# Shaping a minibinder against a Clostridium EF-hand protein

The starting design is a helical minibinder of 94 residues, and the prediction cannot settle on how it sits against its target, an EF-hand domain-containing protein from Clostridium.

Target sequence: MVAFKKMWDDVSIILSNDEFKDIQIIEKYKSGFVVMDENKTHFVTKDDFVDFWCNMLCFNKVEKDQILNNEKSGLKYVYEIIKTLPYINENEGILKLTE

Starting design: SMEREVEEFFAEIERRYGRVLNRYMDVDAFRDEILRVLRSGRYTLEGVLAIVIRRFVHAITTARDMTDEEMDILFETANEFREFLEALFARHSQ

Folding the sequences together gives this model.
């Protein structure tokens, strides 16, 4: 099991390195960040990552289609960020922990 | 019965983690919600797991003073609930 703190620290490093070409991060806060997507701003929170990680641990997967049906959350952006982590595998729109 | 096994699991979880859990959630209300759903006879494993997720997400996201250690305990406890419920439903479902 990968601890939430480890995941969150890894995400924070990724965001600090400006390694996302598909998502423009325009502001960063302790509890989240603001993305610019198609001339609209979206706030993505640490709480969105908590939600995501609880689902990953409780269902052993997270499906992109399930997230897209929840239009009110930043989970779409959480999905795209988390799939870049070395211990995450994506296959046909489903993220799982490696192994 | 499933209800007795659930009560025993909650007792064990409170014994091990109760100091942390009771700071961040109403464990008695959580247990009662699970038992109420089981008594209804209208449930699925996924539905009960959704209750677990909601309780833990709410606890973690509304806490003001939760330490990293306490947060790890809550995530670990949520995983133990998943493992317990998967085994429980496997023993009582066909």

Every structure and every change in binding described here is computed, and none has been confirmed by experiment. Each round edits the best design so far, called the reference, and is compared with it. Target residues are always labelled as such; all others belong to the binder.

## Round 1: D68K, F75R, A78L

All three edits fall in helix 4, where the original residues have no reliable contacts to describe. The variant underperforms in silico, so the starting design remains the reference. A charge is reversed, an aromatic ring gives way to a positive side chain and an alanine grows, but the placement stays uncertain, and contacts cannot explain the loss.

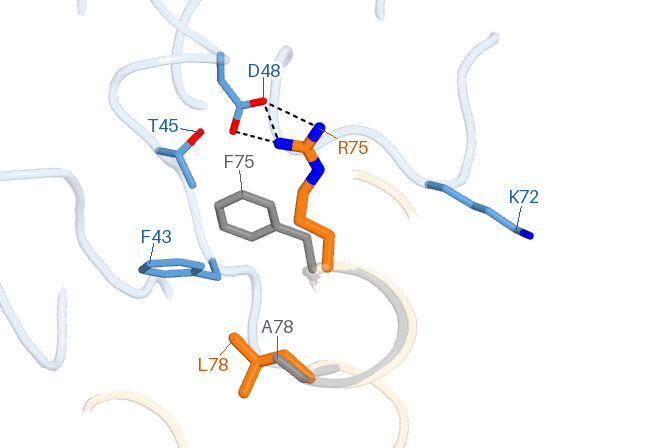
F75R and A78L near target F43, T45, D48 and K72, with the old binder laid onto the new pose; old side chains are gray, new ones orange and target residues blue. Only one of the repeated predictions is pictured each time, with dashes for its possible hydrogen bonds; the discussion ignores those that don't recur across predictions.

## Round 2: D72E

This edit lengthens an acidic side chain in helix 4 by one carbon; D72 has no dependable partner. The design comes out ahead in the prediction, and D72E is kept. The binder now has a defined position, with E72 lying against target A3 and hydrogen bonding to the backbone of target F4 and K5. These begin a helix, where backbone NH groups are typically free, and glutamate probably reaches them more easily than aspartate.

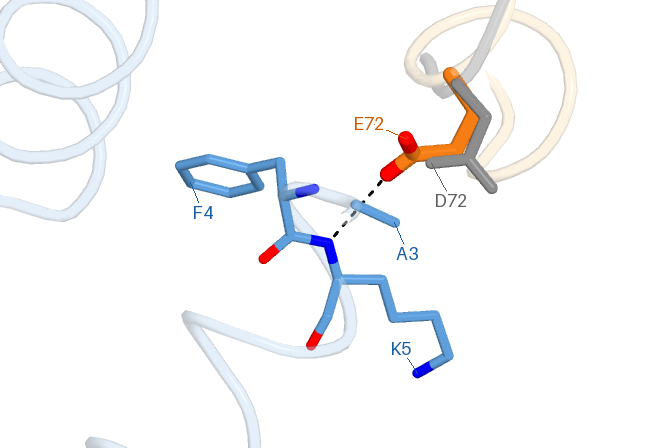
D72E with target A3, F4 and K5.

## Round 3: I53V

In helix 3, I53 rests against target C54, N55, C58 and F59, and valine removes one carbon from it. The variant is predicted to bind much more tightly and becomes the reference. V53 touches the same residues, so the likely gain is in fit: a smaller branched side chain may let the two helices settle together without crowding.

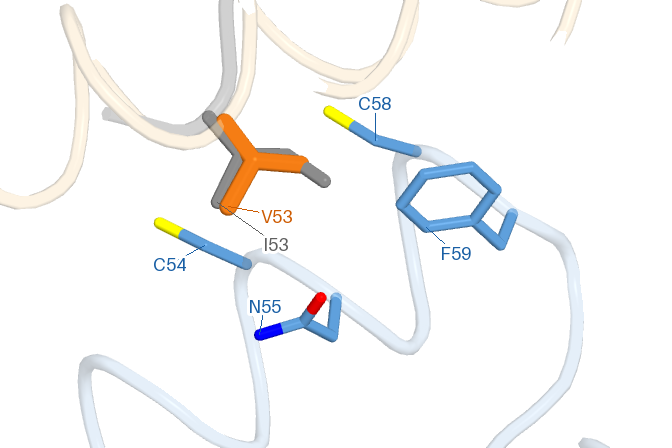
I53V among target C54, N55, C58 and F59.

## Round 4: I60L

Farther along helix 3, I60 contacts target V50. Leucine keeps its size but moves the branch point. The edit is predicted to be harmless, though no improvement, and is not kept. L60 still meets target V50, suggesting that either hydrophobic shape serves here.

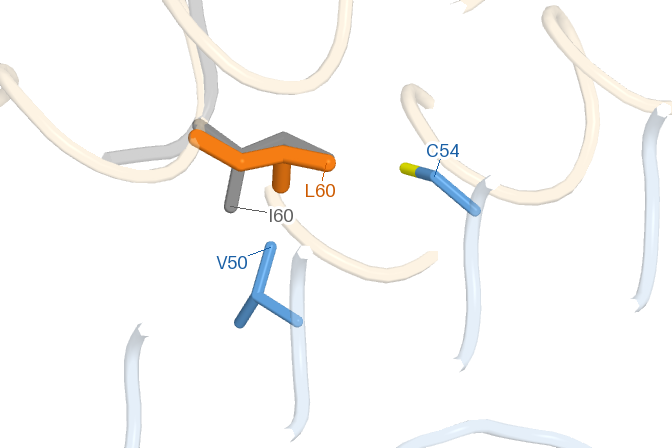
I60L beside target V50 and C54.

## Round 5: L49K, A78V, N79K

L49 in helix 3 leans on target F59. In helix 4, A78 only grazes target C58, and N79 contacts target M1. Together the edits outperform the reference in silico, and all three carry forward.

K49 lies along target C58 and F59 and hydrogen bonds to the backbone of that cysteine. V78 meets target L57 and C58, K79 stays on target M1, and the unedited V52 now reaches target C58. Fuller packing around the cysteine plausibly helps, but no single edit can take the credit.

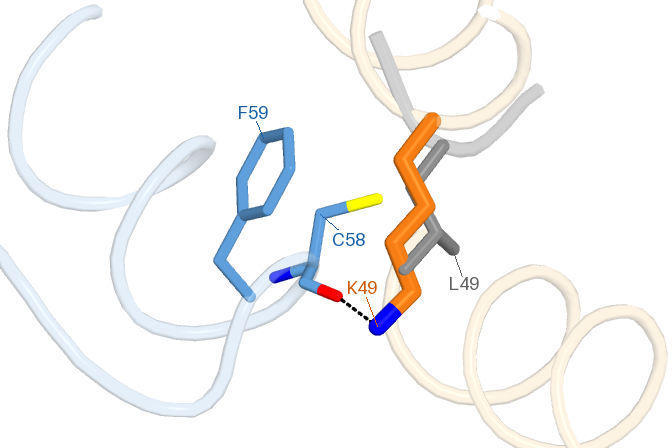
L49K with target C58 and F59.

## Round 6: A50K, F56Y, E76D

In helix 3, A50 and F56 just brush target F59 and C54, respectively, while E76 in helix 4 touches target M1. The prediction puts the variant level with the reference, which stays. K50 and Y56 remain marginal, and D76 has no consistent partner. K79 gains target L57 while F75 loses target V50; these shifts may be minor or may cancel.

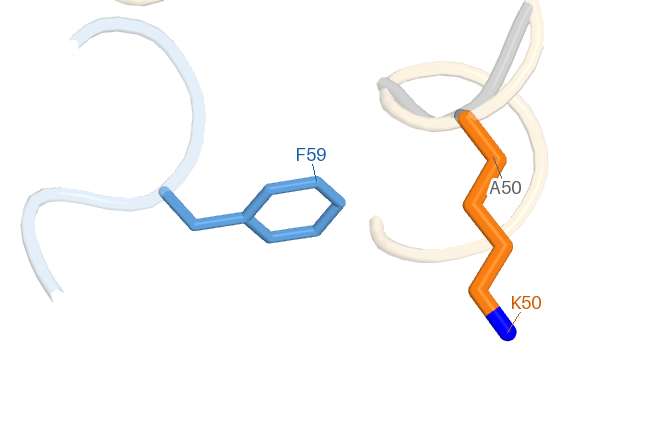
A50K near target F59.

## Round 7: K49Y, F56Y, F75W

K49 contacts target C58 and F59, with its backbone hydrogen bond, and F56 skims target C54. F75 sits among target F4, V50, W53, C54 and L57. The combination comes out far behind in the prediction and is dropped.

Y49 loses the hydrogen bond, although all three new side chains keep their neighbours. V78 gains target C54, but V53 parts from target F59, D68 from target K5 and M71 from target F4. Added bulk may be prying the surfaces apart, though the edit responsible is not isolated.

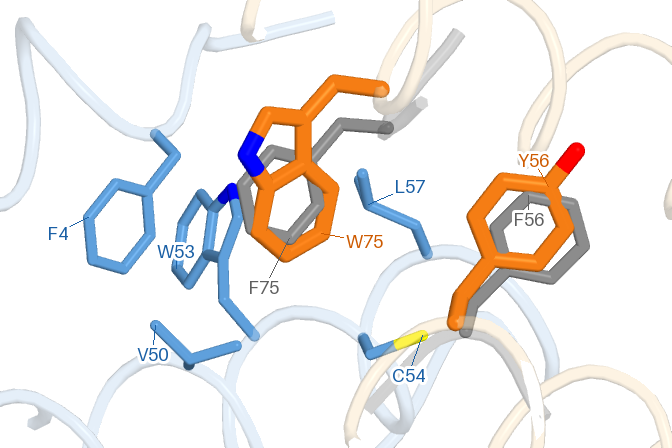
F75W and F56Y with target F4, V50, W53, C54 and L57.

## Round 8: V52F

V52, which touches target C58 from helix 3, is exchanged for a large aromatic residue. The variant is predicted to bind more weakly, so valine stays. F52 makes no lasting contact with the target, probably because the ring cannot fit where valine does and turns away.

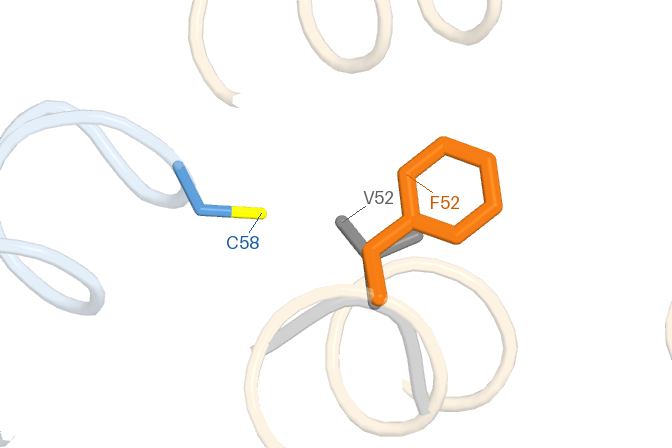
V52F near target C58.

## Round 9: E46Q, F75M, E76D

E46 in helix 3 rests on target F59, F75 fills its hydrophobic pocket, and E76 meets target M1. Predicted binding is about unchanged, and none of the edits is kept. Q46 holds the same contact, while D76 only grazes target M1. M75 retains target F4, W53, C54 and L57 but misses target V50, so a long, flexible nonpolar chain seems able to stand in for the ring, at least in this combination.

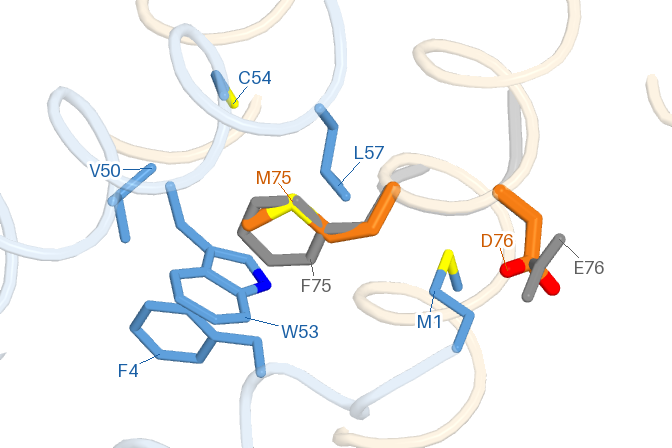
F75M and E76D with target M1, F4, V50, W53, C54 and L57.

## Round 10: R82I

From helix 4, R82 hydrogen bonds to the backbone of target L57 and lies against target C58 and N60. Isoleucine is predicted to be very harmful, and arginine is retained. I82 touches only target C58. Helix 3 also suffers, as V52 loses target C58 and V53 loses target N55 and F59. Arginine likely fastens this end of the interface by reaching a carbonyl near the end of the target helix, which a short nonpolar side chain cannot do.

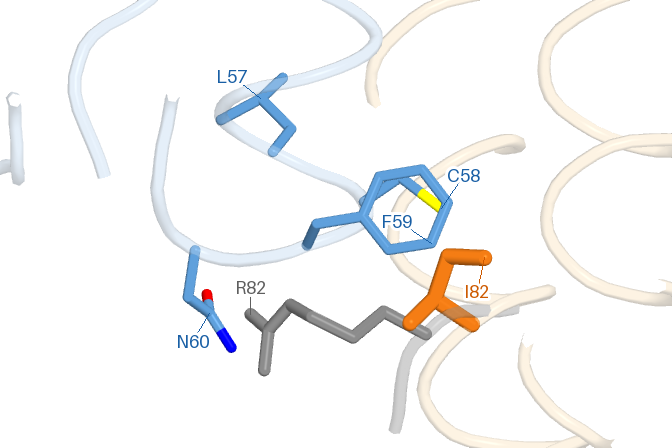
R82I with target L57, C58, F59 and N60.

## Round 11: A50K, I60V, F75A

A50 lies at the fringe of target F59, I60 touches target V50, and F75 spans target F4, V50, W53, C54 and L57. This variant underperforms in silico and is set aside. K50 now contacts target F59, V60 keeps its partner, and A75 scarcely reaches even target L57. Elsewhere, K79 gains target L57 and V57 loses target D51. The emptied pocket is a plausible cause, although the other edits may contribute.

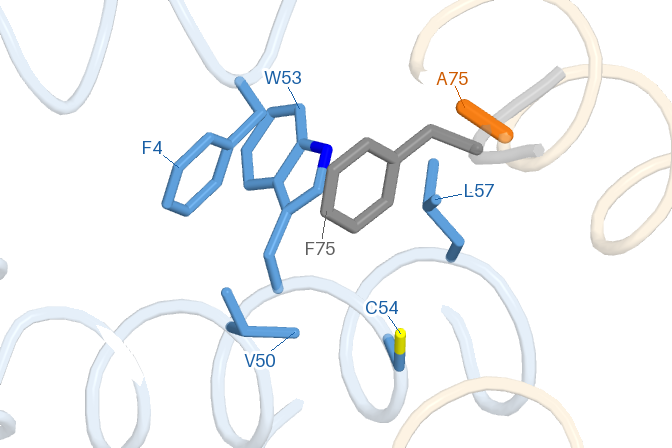
F75A with target F4, V50, W53, C54 and L57.

## Round 12: K49F

Phenylalanine replaces the lysine that lies on target C58 and F59 and bonds to the cysteine's backbone. The two designs are roughly tied in the prediction, so K49 stays. F49 keeps both neighbours without the hydrogen bond. Either that bond contributes little, or the ring's packing makes up for it.

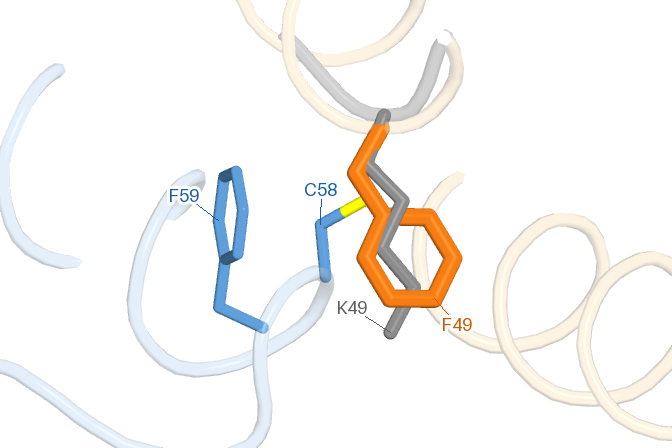
K49F beside target C58 and F59.

## Round 13: V78I

V78 sits against target L57 and C58, and isoleucine extends it by a carbon. The edit is expected neither to help nor to hurt, and the reference stands. I78 additionally reaches target C54, while F75 loses target V50, so one contact may simply be traded for another.

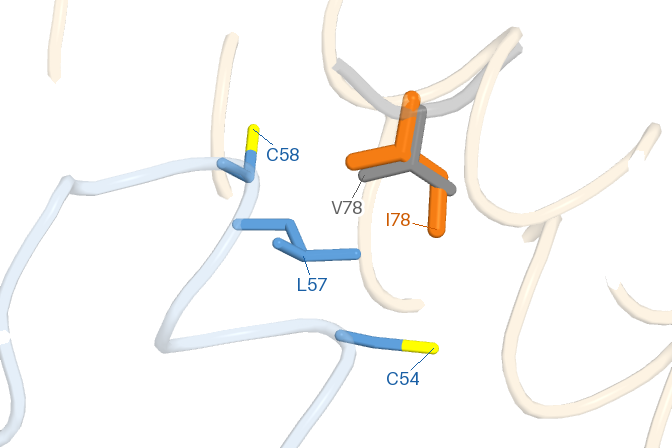
V78I with target C54, L57 and C58.

## Round 14: K49L, V52M, E76N

K49 engages target C58 and F59, V52 touches target C58, and E76 touches target M1. The trio comes out behind in the prediction and is discarded. Each new residue keeps those partners, but the hydrogen bond at position 49 disappears. E46 also loses target F59, and V53 loses target C54 and N55. Since K49F gives up the same bond at no evident cost, disturbed helix 3 packing, perhaps from the longer M52, is the likelier explanation.

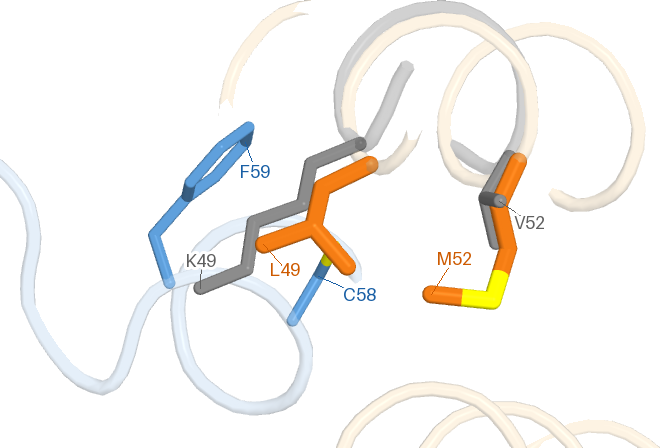
K49L and V52M with target C58 and F59.

## Round 15: V57Y

V57 in helix 3 contacts target D51 and C54. Replacing it with tyrosine makes no clear difference in silico, and valine is kept. Y57 leaves target C54 and lies over target D47, V50 and D51, while F75 loses target V50. This partly polar stretch apparently leaves room for a ring without rewarding it.

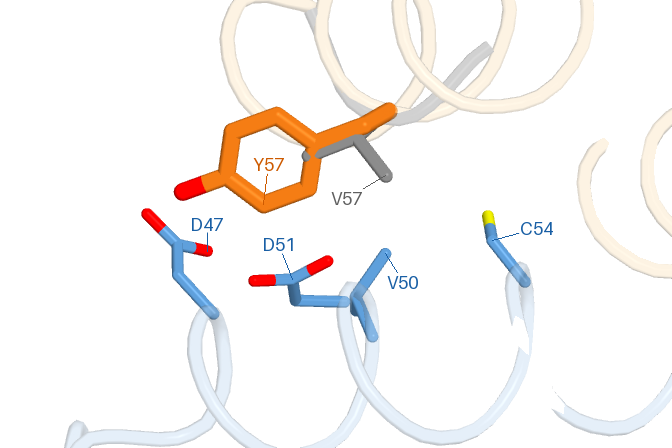
V57Y with target D47, V50, D51 and C54.

## Round 16: A50M

A50 hardly reaches target F59, and methionine offers a longer nonpolar chain. The edit is predicted to be neutral and does not carry forward. M50 does settle against target F59, but a contact at the rim may be too exposed to add much.

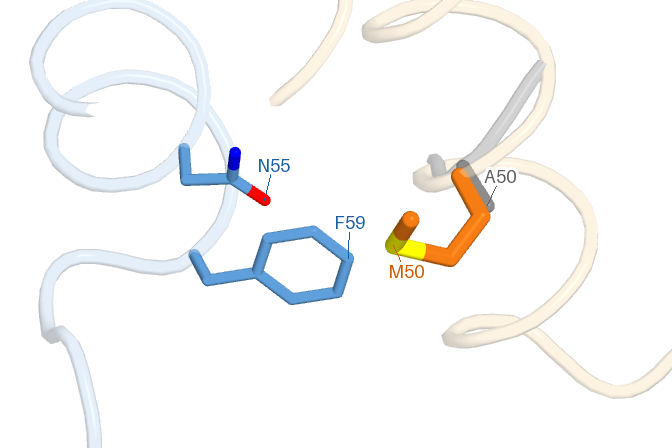
A50M near target N55 and F59.

## Round 17: F75V

Valine takes the place of the ring lodged among target F4, V50, W53, C54 and L57. The edit is expected to hurt, so F75 remains. V75 reaches only target F4, and V78 loses target L57. As a lone edit, this supports the inference that the pocket needs a side chain long enough to fill it.

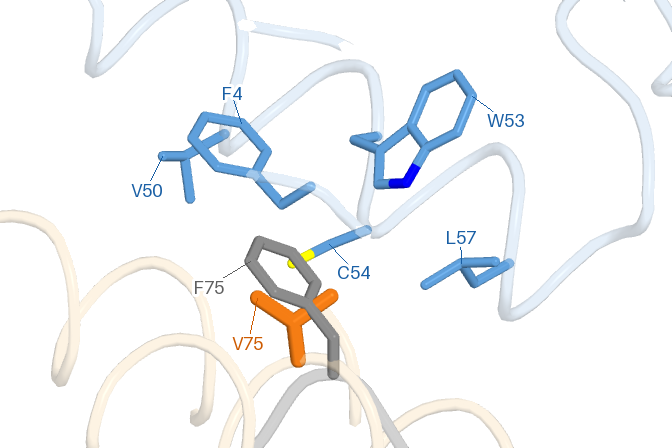
F75V with target F4, V50, W53, C54 and L57.

## Round 18: V57Q, E72V, F75I

V57 touches target D51 and C54, and F75 occupies the pocket. E72 rests on target A3 and F4 and bonds to the backbone of target F4 and K5. The variant is predicted to bind far more weakly and is rejected. Its placement becomes uncertain, leaving no new contacts to interpret. Valine's side chain cannot form glutamate's hydrogen bonds and isoleucine may underfill the pocket, but the three effects cannot be separated.

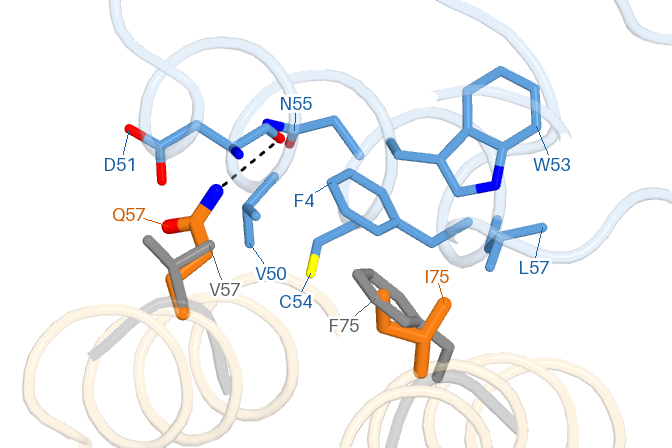
F75I and V57Q with target F4, V50, D51, W53, C54, N55 and L57.

## The final design and what the target wants

The best design is the reference from round 5, carrying L49K, I53V, D72E, A78V and N79K. It comes out far ahead of the start in the prediction, with a confidently modelled interface formed by helices 3 and 4.

Final design: SMEREVEEFFAEIERRYGRVLNRYMDVDAFRDEILRVLRSGRYTLEGVKAIVVRRFVHAITTARDMTDEEMEILFETVKEFREFLEALFARHSQ

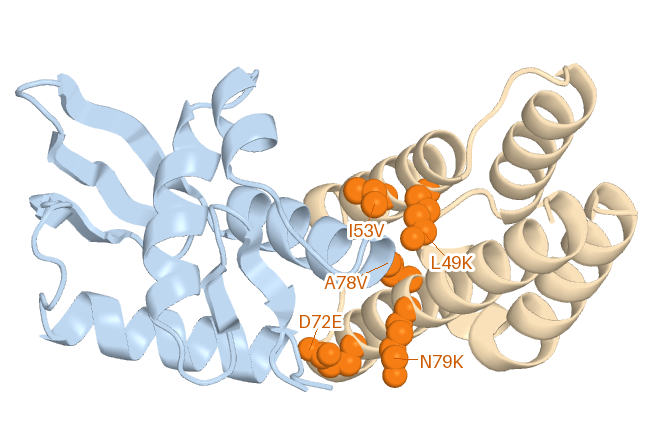
The whole final complex, with the target pale blue, the binder pale orange and side chains that differ from the start as orange spheres.

The predictions favor a snug hydrophobic centre flanked by long polar side chains that bond to the target's backbone. Glutamate at 72 serves target F4 and K5, and arginine at 82 serves target L57. Between them, phenylalanine at 75 fills the pocket of target F4, V50, W53, C54 and L57, with methionine a possible substitute. Around target C58, the preference is for compact branched residues: valine at 52 and 53, and valine or isoleucine at 78. Positions 49, 50, 57 and 60 are more forgiving, accepting the single edits tried without gain.

The same predictions argue against shrinking 75, adding bulk at 52 or 53, shortening 72, or making 82 nonpolar. Tryptophan or isoleucine at 75 and valine at 72 also deserve caution, although they appear only in combined edits. Extra contacts alone are not reliably rewarded; the favored designs fit closely at the centre and keep both flanking backbone anchors.